# Fitting a helical minibinder to a Penicillium ABM domain protein

This site on an ABM domain-containing protein from Penicillium asks a binder to cover helices, strands and loops at once. Nonpolar side chains lie among charged residues and backbone groups, so the problem is to bury the oily surface without leaving polar atoms short of partners.

Target sequence: MSEINVAAIVTPKPEKFEEAAALITEVIQKVQANEPGTLLYSAFPVQGKKEIVIVERYKDQAAVKAHTKTPYFREFSTKIAPLLAKPTDIRAGSFLNGARGVARLFQQRLGSRAVRPMHEGAE

Starting binder, 69 residues: MSENEKKFLKIIEKMKRAIGPFMAKVYEDFLKGLSLEELKQFFKFYFGDDPDDKEKLDEFAKDMKDFLQ

This is the structural model for those sequences.
């Protein structure tokens, strides 16, 4: 089974941007704490627009299903819906052949030997 | 099938084209777990702000709750 990538563009109502950002931050922290099968779950605001991009990567299909069955994802989904200006634009897929980049290490922070990966992903 | 079921199937088909059949199925299964009020929030963009659309949204959400059982 291959890893699954998701990119979502969240467009809050302008006056609800900070509230939506807070909900996104909260759900990301819960994903990080509870979902070893979710390899990446991060968000960034789009410069010059009131949009937030969420980038996700899952170990496999079972990890995606597990994520959507959590109570905190259901809570997030229902709380953010009234804050949105339009439907979230979502794309999903596996990596292109040969296009799975690996994280570049801040090796100076890890010393001269590789340490065991944190639970946030493998190298 | 009802007009609401046809509308839902068209929405799912468009979603399959945008995100693939696996993710569309995951989304469909997620919708099965939602309450009536949550379904209404999820689908409100398809019915706009028209007051007549609120009645249609209520009916749609009830039909979808039954259909997704």
């Amino acid at each position: 089974m291959s890893e699954i990538n998701v990119a979502a563009i969240v467009t809050p109502k302008p006056e609800k941007f900070e509230e939506a950002a807070a909900l996104i931050t909260e759900v990301i922290q819960k994903v990080q704490a509870n979902e070893p099968g979710t390899l990446l779950y991060s968000a960034f605001p789009v410069q010059g627009k009131k949009e937030i991009v969420i980038v996700e990567r899952y170990k496999d299909q079972a990890a995606v299903k597990a994520h959507t069955k959590t109570p905190y994802f259901r809570e997030f989904s229902t709380k953010i819906a009234p804050l949105l200006a339009k439907p979230t634009d979502i794309r999903a897929g596996s990596f292109l052949n040969g296009a799975r980049g690996v994280a570049r290490l801040f090796q100076q922070r890890l010393g001269s030997r590789a340490v065991r990966p944190m639970h946030e992903g493998a190298e | 099938m009802s007009e609401n079921e046809k509308k839902f199937l068209k929405i799912i088909e468009k979603m399959k084209r945008a995100i693939g059949p696996f993710m569309a199925k995951v989304y469909e299964d997620f919708l099965k777990g939602l309450s009536l009020e949550e379904l209404k929030q999820f689908f409100k963009f398809y019915f706009g702000d028209d007051p007549d659309d609120k009645e249609k949204l209520d009916e749609f959400a009830k039909d979808m709750k039954d259909f997704l059982q």

All structures and binding outcomes here are computed, not measured. Each mutant is made from the baseline, the best design so far, and compared with it. Swaps always refer to the binder.

## 1. F30->A

F30, in binder helix 2, rests against target F73, R74 and S77. With alanine here, the model finds binding less likely and cannot place the binder reliably. Removing the ring probably leaves a hollow against this target helix.

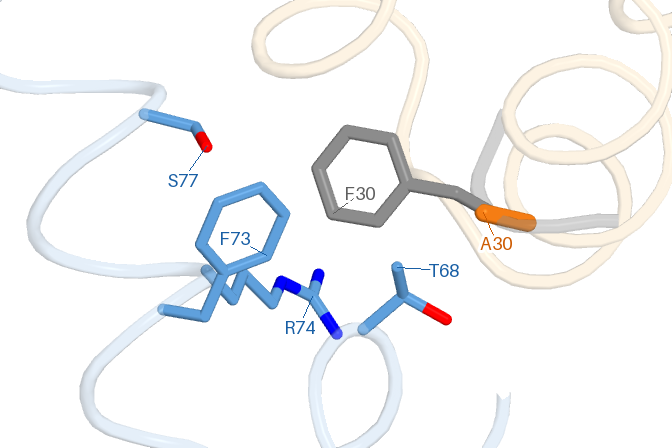
F30->A overlaid on the baseline pose, with the old side chain gray, the new one orange and target T68, F73, R74 and S77 blue. The close-ups each come from a single predicted structure, whose polar contacts are dashed; only those that persist from model to model count as bonds in the text.

## 2. K32->E

This swap reverses the charge of a helix 2 residue that has no lasting contact with the target. The mutant is less likely to bind, by the model, and its placement is uncertain. Direct contacts do not explain the loss.

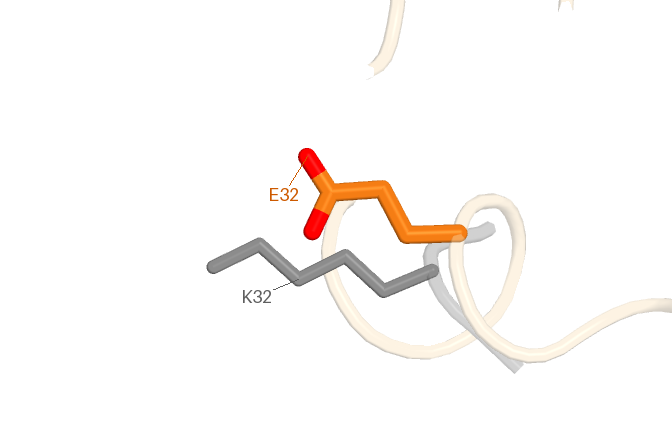
K32->E, with no target residue near enough to draw.

## 3. I19->N/F45->V

I19, in helix 1, lies against target strand residues I90 and R91, while F45, in helix 3, covers the target loop from L84 to P87. The model rates this mutant far more likely to bind, and it becomes the baseline.

N19 hydrogen-bonds to the backbone of target I90 and A92 and touches R91 and A92. V45 keeps target L84, K86 and P87 but loses A85. An amide can both donate and accept hydrogen bonds, which plausibly suits exposed strand backbone, and valine may fit the loop more easily. Neither swap is tested alone, so the credit cannot be assigned.

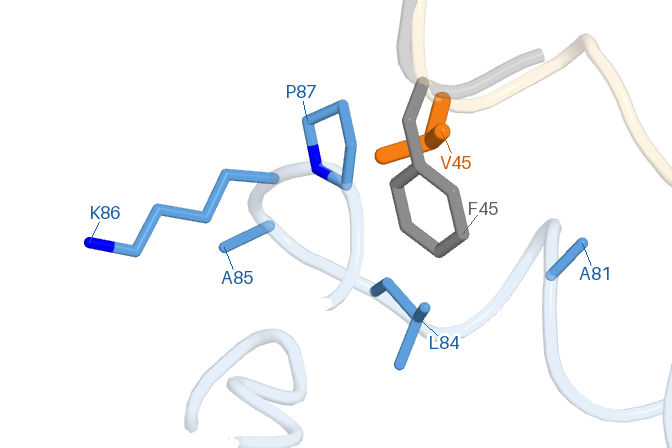
F45->V beside target A81 and L84 to P87, with the old binder overlaid on the new pose.

## 4. F30->W/K44->W

F30 meets target F73, R74 and S77, and K44, in helix 3, touches target P82. Predicted binding becomes far less likely. W30 keeps target F73 and S77 but trades R74 for T68, while W44 still touches P82. The larger ring may sit poorly at position 30, although the swap at 44 could also be responsible.

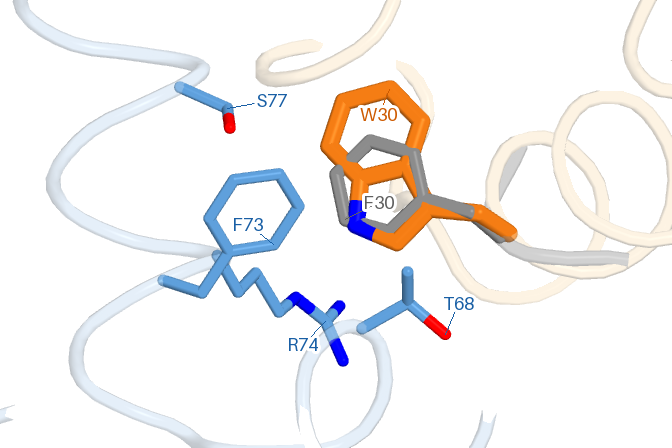
F30->W among target T68, F73, R74 and S77.

## 5. Q41->F/F42->V

In helix 3, Q41 touches target T78 and F42 touches target S77. By the model, the mutant is far less likely to bind, and no dependable complex emerges. Adding bulk at one position while removing it next door may spoil the fit between helices.

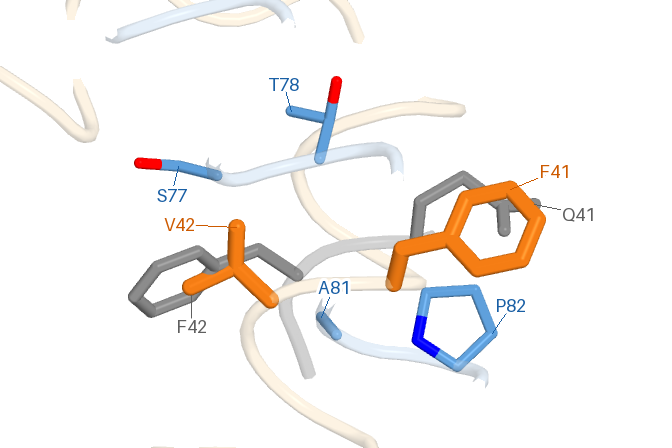
Q41->F/F42->V overlaid on the baseline pose, near target S77, T78, A81 and P82.

## 6. M23->Q/Y46->F

M23, in helix 2, contacts target A92, and Y46, in helix 3, leans on target P87. Together these swaps make modelled binding much less likely and leave the pose unresolved. Glutamine brings polarity to a nonpolar contact, and phenylalanine lacks the tyrosine hydroxyl; either could matter.

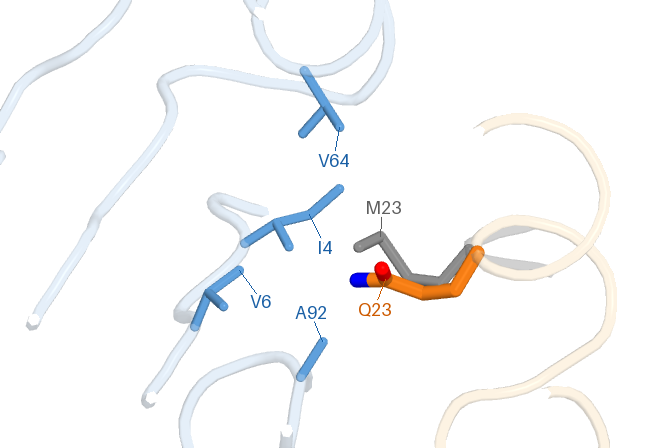
M23->Q overlaid on the baseline pose, near target I4, V6, V64 and A92.

## 7. G33->W

G33, in helix 2, hydrogen-bonds through its backbone to target R74. The model finds the mutant about as likely to bind as the baseline, and the swap is not kept. W33 preserves that bond and adds contact with target K69, T70 and R74. There seems to be room for a large side chain, but little reward for filling it.

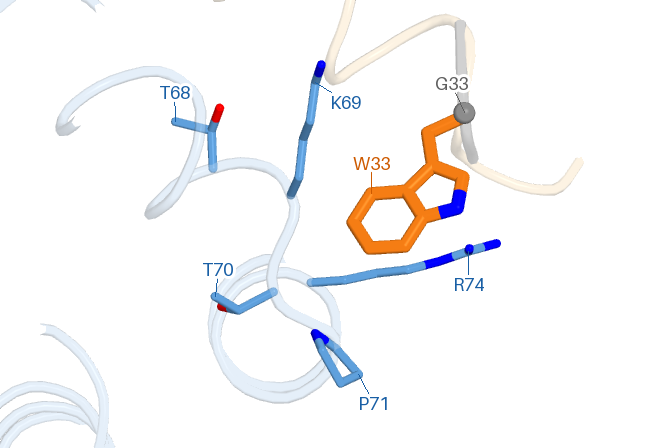
G33->W beside target T68, K69, T70, P71 and R74.

## 8. E38->N

E38, in helix 3, forms a salt bridge with target R74 and also touches T78. Asparagine leaves the design far less likely to bind, by the model. N38 reaches only target T78, and binder L34 also loses its contact with R74. The shorter, neutral side chain probably cannot hold the arginine against the binder.

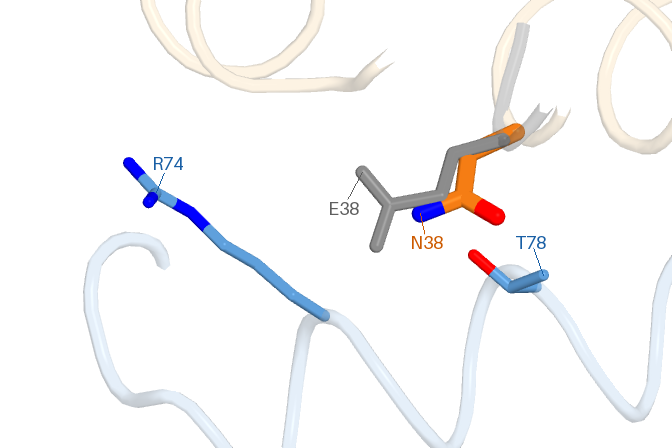
E38->N with target R74 and T78.

## 9. Y46->R

Y46 lies against P87 in the target loop. In the prediction, this mutant is much less likely to bind. R46 still touches the proline, so the contacts alone do not explain the drop. Aromatic rings often stack well on proline, and a flexible, charged chain may be a poor substitute.

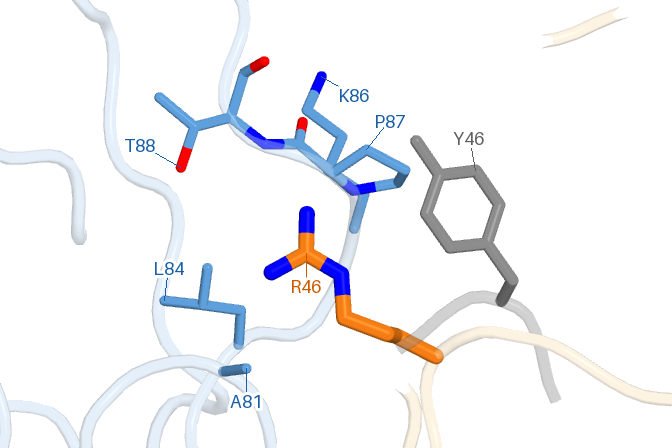
Y46->R near target A81, L84, K86, P87 and T88.

## 10. F22->L

F22, in helix 2, nestles among target I4, Q61, V64 and K65. The model judges binding far less likely with leucine and settles on no clear arrangement. Since leucine is also nonpolar, the size or flat shape of the ring probably matters.

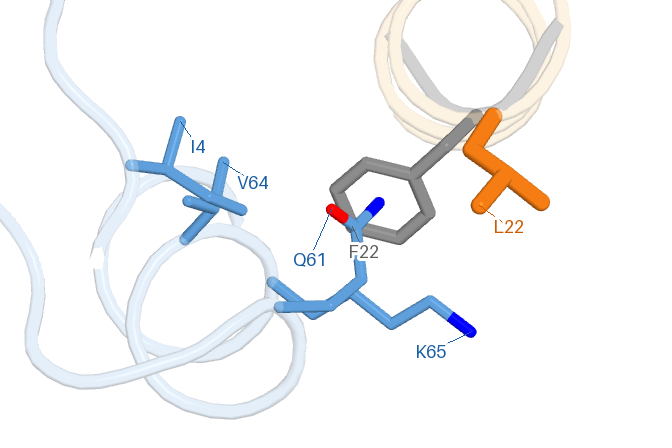
F22->L with target I4, Q61, V64 and K65.

## 11. F30->A/Y46->L

These swaps replace the rings facing target F73, R74 and S77 (position 30) and target P87 (position 46). The mutant is far less likely to bind, by the model, and lacks a trustworthy pose. F30->A already hurts the starting design, so it probably contributes; the effect of L46 is unknown.

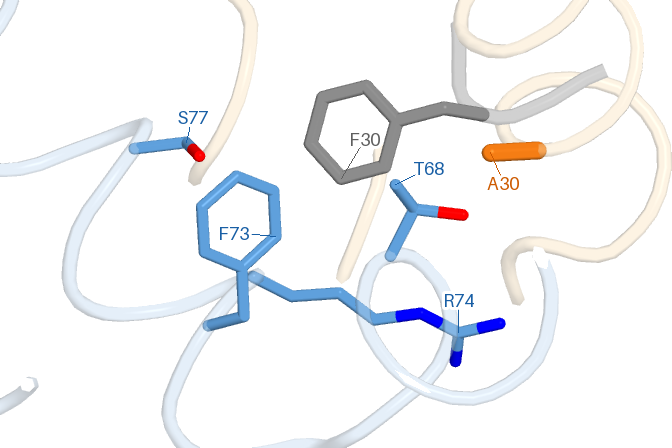
F30->A beside target T68, F73, R74 and S77.

## 12. V45->M/D49->T

V45 contacts target L84, K86 and P87, while D49, in a binder loop, only grazes target K13. Binding is predicted to be far less likely, with no well-defined complex. Methionine may crowd the target loop, or threonine may forfeit a weak attraction to the lysine.

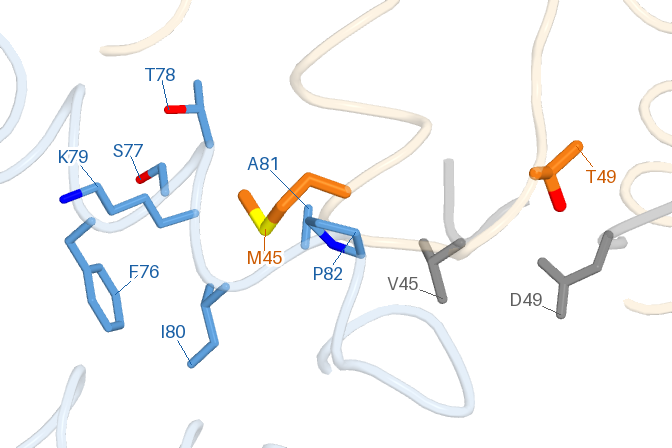
V45->M/D49->T overlaid on the baseline pose, with target F76 to P82.

## 13. N19->D/F22->V

N19 bonds to the backbone of target I90 and A92, and F22 meets target I4, Q61, V64 and K65. The model makes this mutant much less likely to bind and leaves its position in doubt. Aspartate lacks the amide's hydrogen-bond donor and valine lacks the ring, but their costs cannot be separated here.

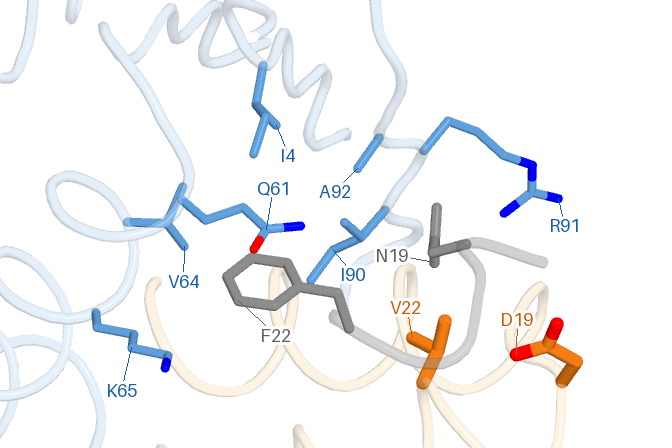
N19->D/F22->V overlaid on the baseline pose, with target I4, Q61, V64, K65 and I90 to A92.

## 14. F22->V

Here only F22 changes, at its contact with target I4, Q61, V64 and K65. By the model, binding is again far less likely. V22 touches only target Q61. Binder N19 no longer rests against target A92, and binder V26 shifts from target V64 to K65. The ring appears to help seat its neighbours, and its loss could explain the previous result without any harm from D19.

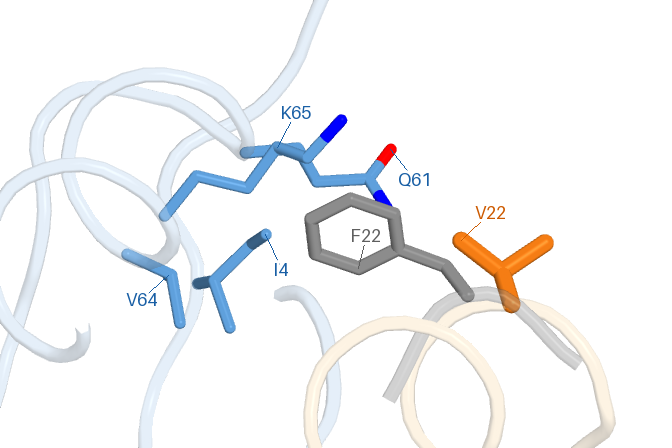
F22->V with target I4, Q61, V64 and K65.

## 15. F22->H/M23->L

F22 occupies the patch around target I4 and V64, next to the contact of M23 with target A92. This pair is far less likely to bind in the model, which gives no reliable placement. Histidine is smaller and more polar than phenylalanine, so the drop fits the other swaps at 22, though L23 may contribute.

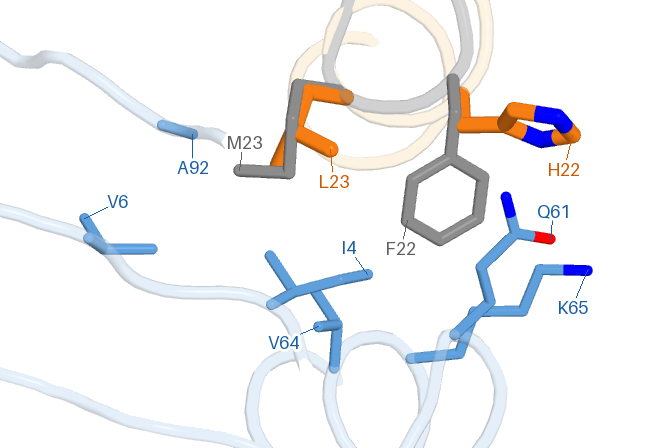
F22->H/M23->L overlaid on the baseline pose, near target I4, V6, Q61, V64, K65 and A92.

## 16. V45->S

V45 sits against target L84, K86 and P87. With serine, the design is more likely to bind, by the model, and becomes the baseline. S45 touches only target P87, while binder D49 gains a salt bridge with target K13. A smaller residue may let this end of the binder settle where those charges can pair.

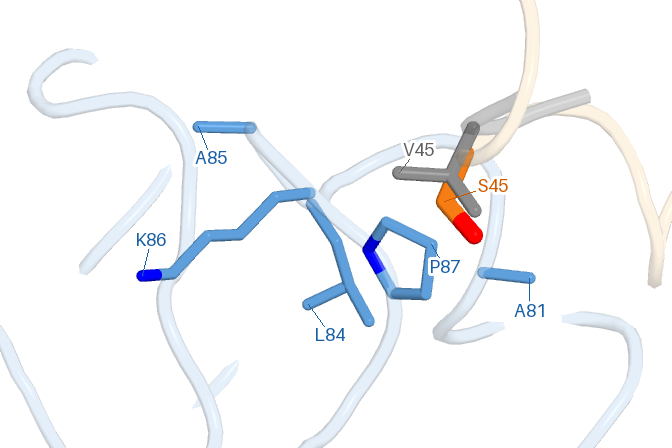
V45->S beside target A81 and L84 to P87.

## The resulting design and what the target asks for

The best design of the series carries I19->N/F45->S and is predicted to be far more likely to bind than the start, with a confidently modelled interface.

Final sequence: MSENEKKFLKIIEKMKRANGPFMAKVYEDFLKGLSLEELKQFFKSYFGDDPDDKEKLDEFAKDMKDFLQ

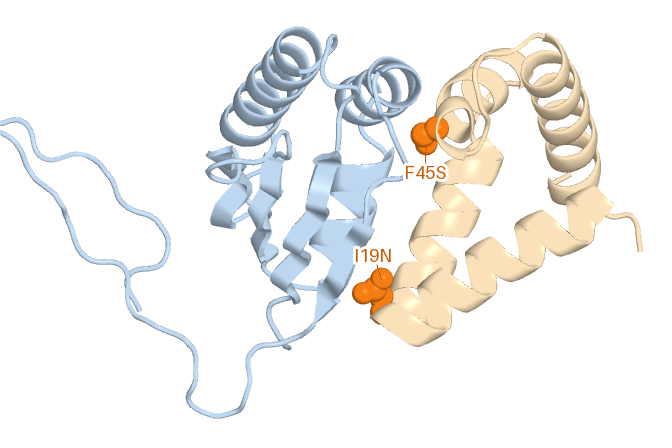
The final complex, with the target pale blue, the binder pale orange and the side chains changed by I19->N/F45->S as orange spheres.

The predictions favor phenylalanine at binder positions 22 and 30, facing the target patches around V64 and F73, and tyrosine over arginine at 46, against target P87. Binder M23, V26, L34, Q41, F42 and K44 complete the contact surface, though their individual needs are untested.

Around these rings, the favored design has matched polar groups: asparagine at 19 for the backbone of target I90 and A92, glutamate at 38 for target R74, and aspartate at 49 for target K13. Of these, only E38 is supported by a lone swap. At 45, beside the target loop, small polar serine is preferred to valine.

The predictions argue against shrinking the rings at 22 or 30, replacing E38 with a short neutral residue, or reversing the charge at 32. Extra contact is not enough by itself: tryptophan at 33 touches more of the target for no predicted gain, while serine at 45 touches less and fares better.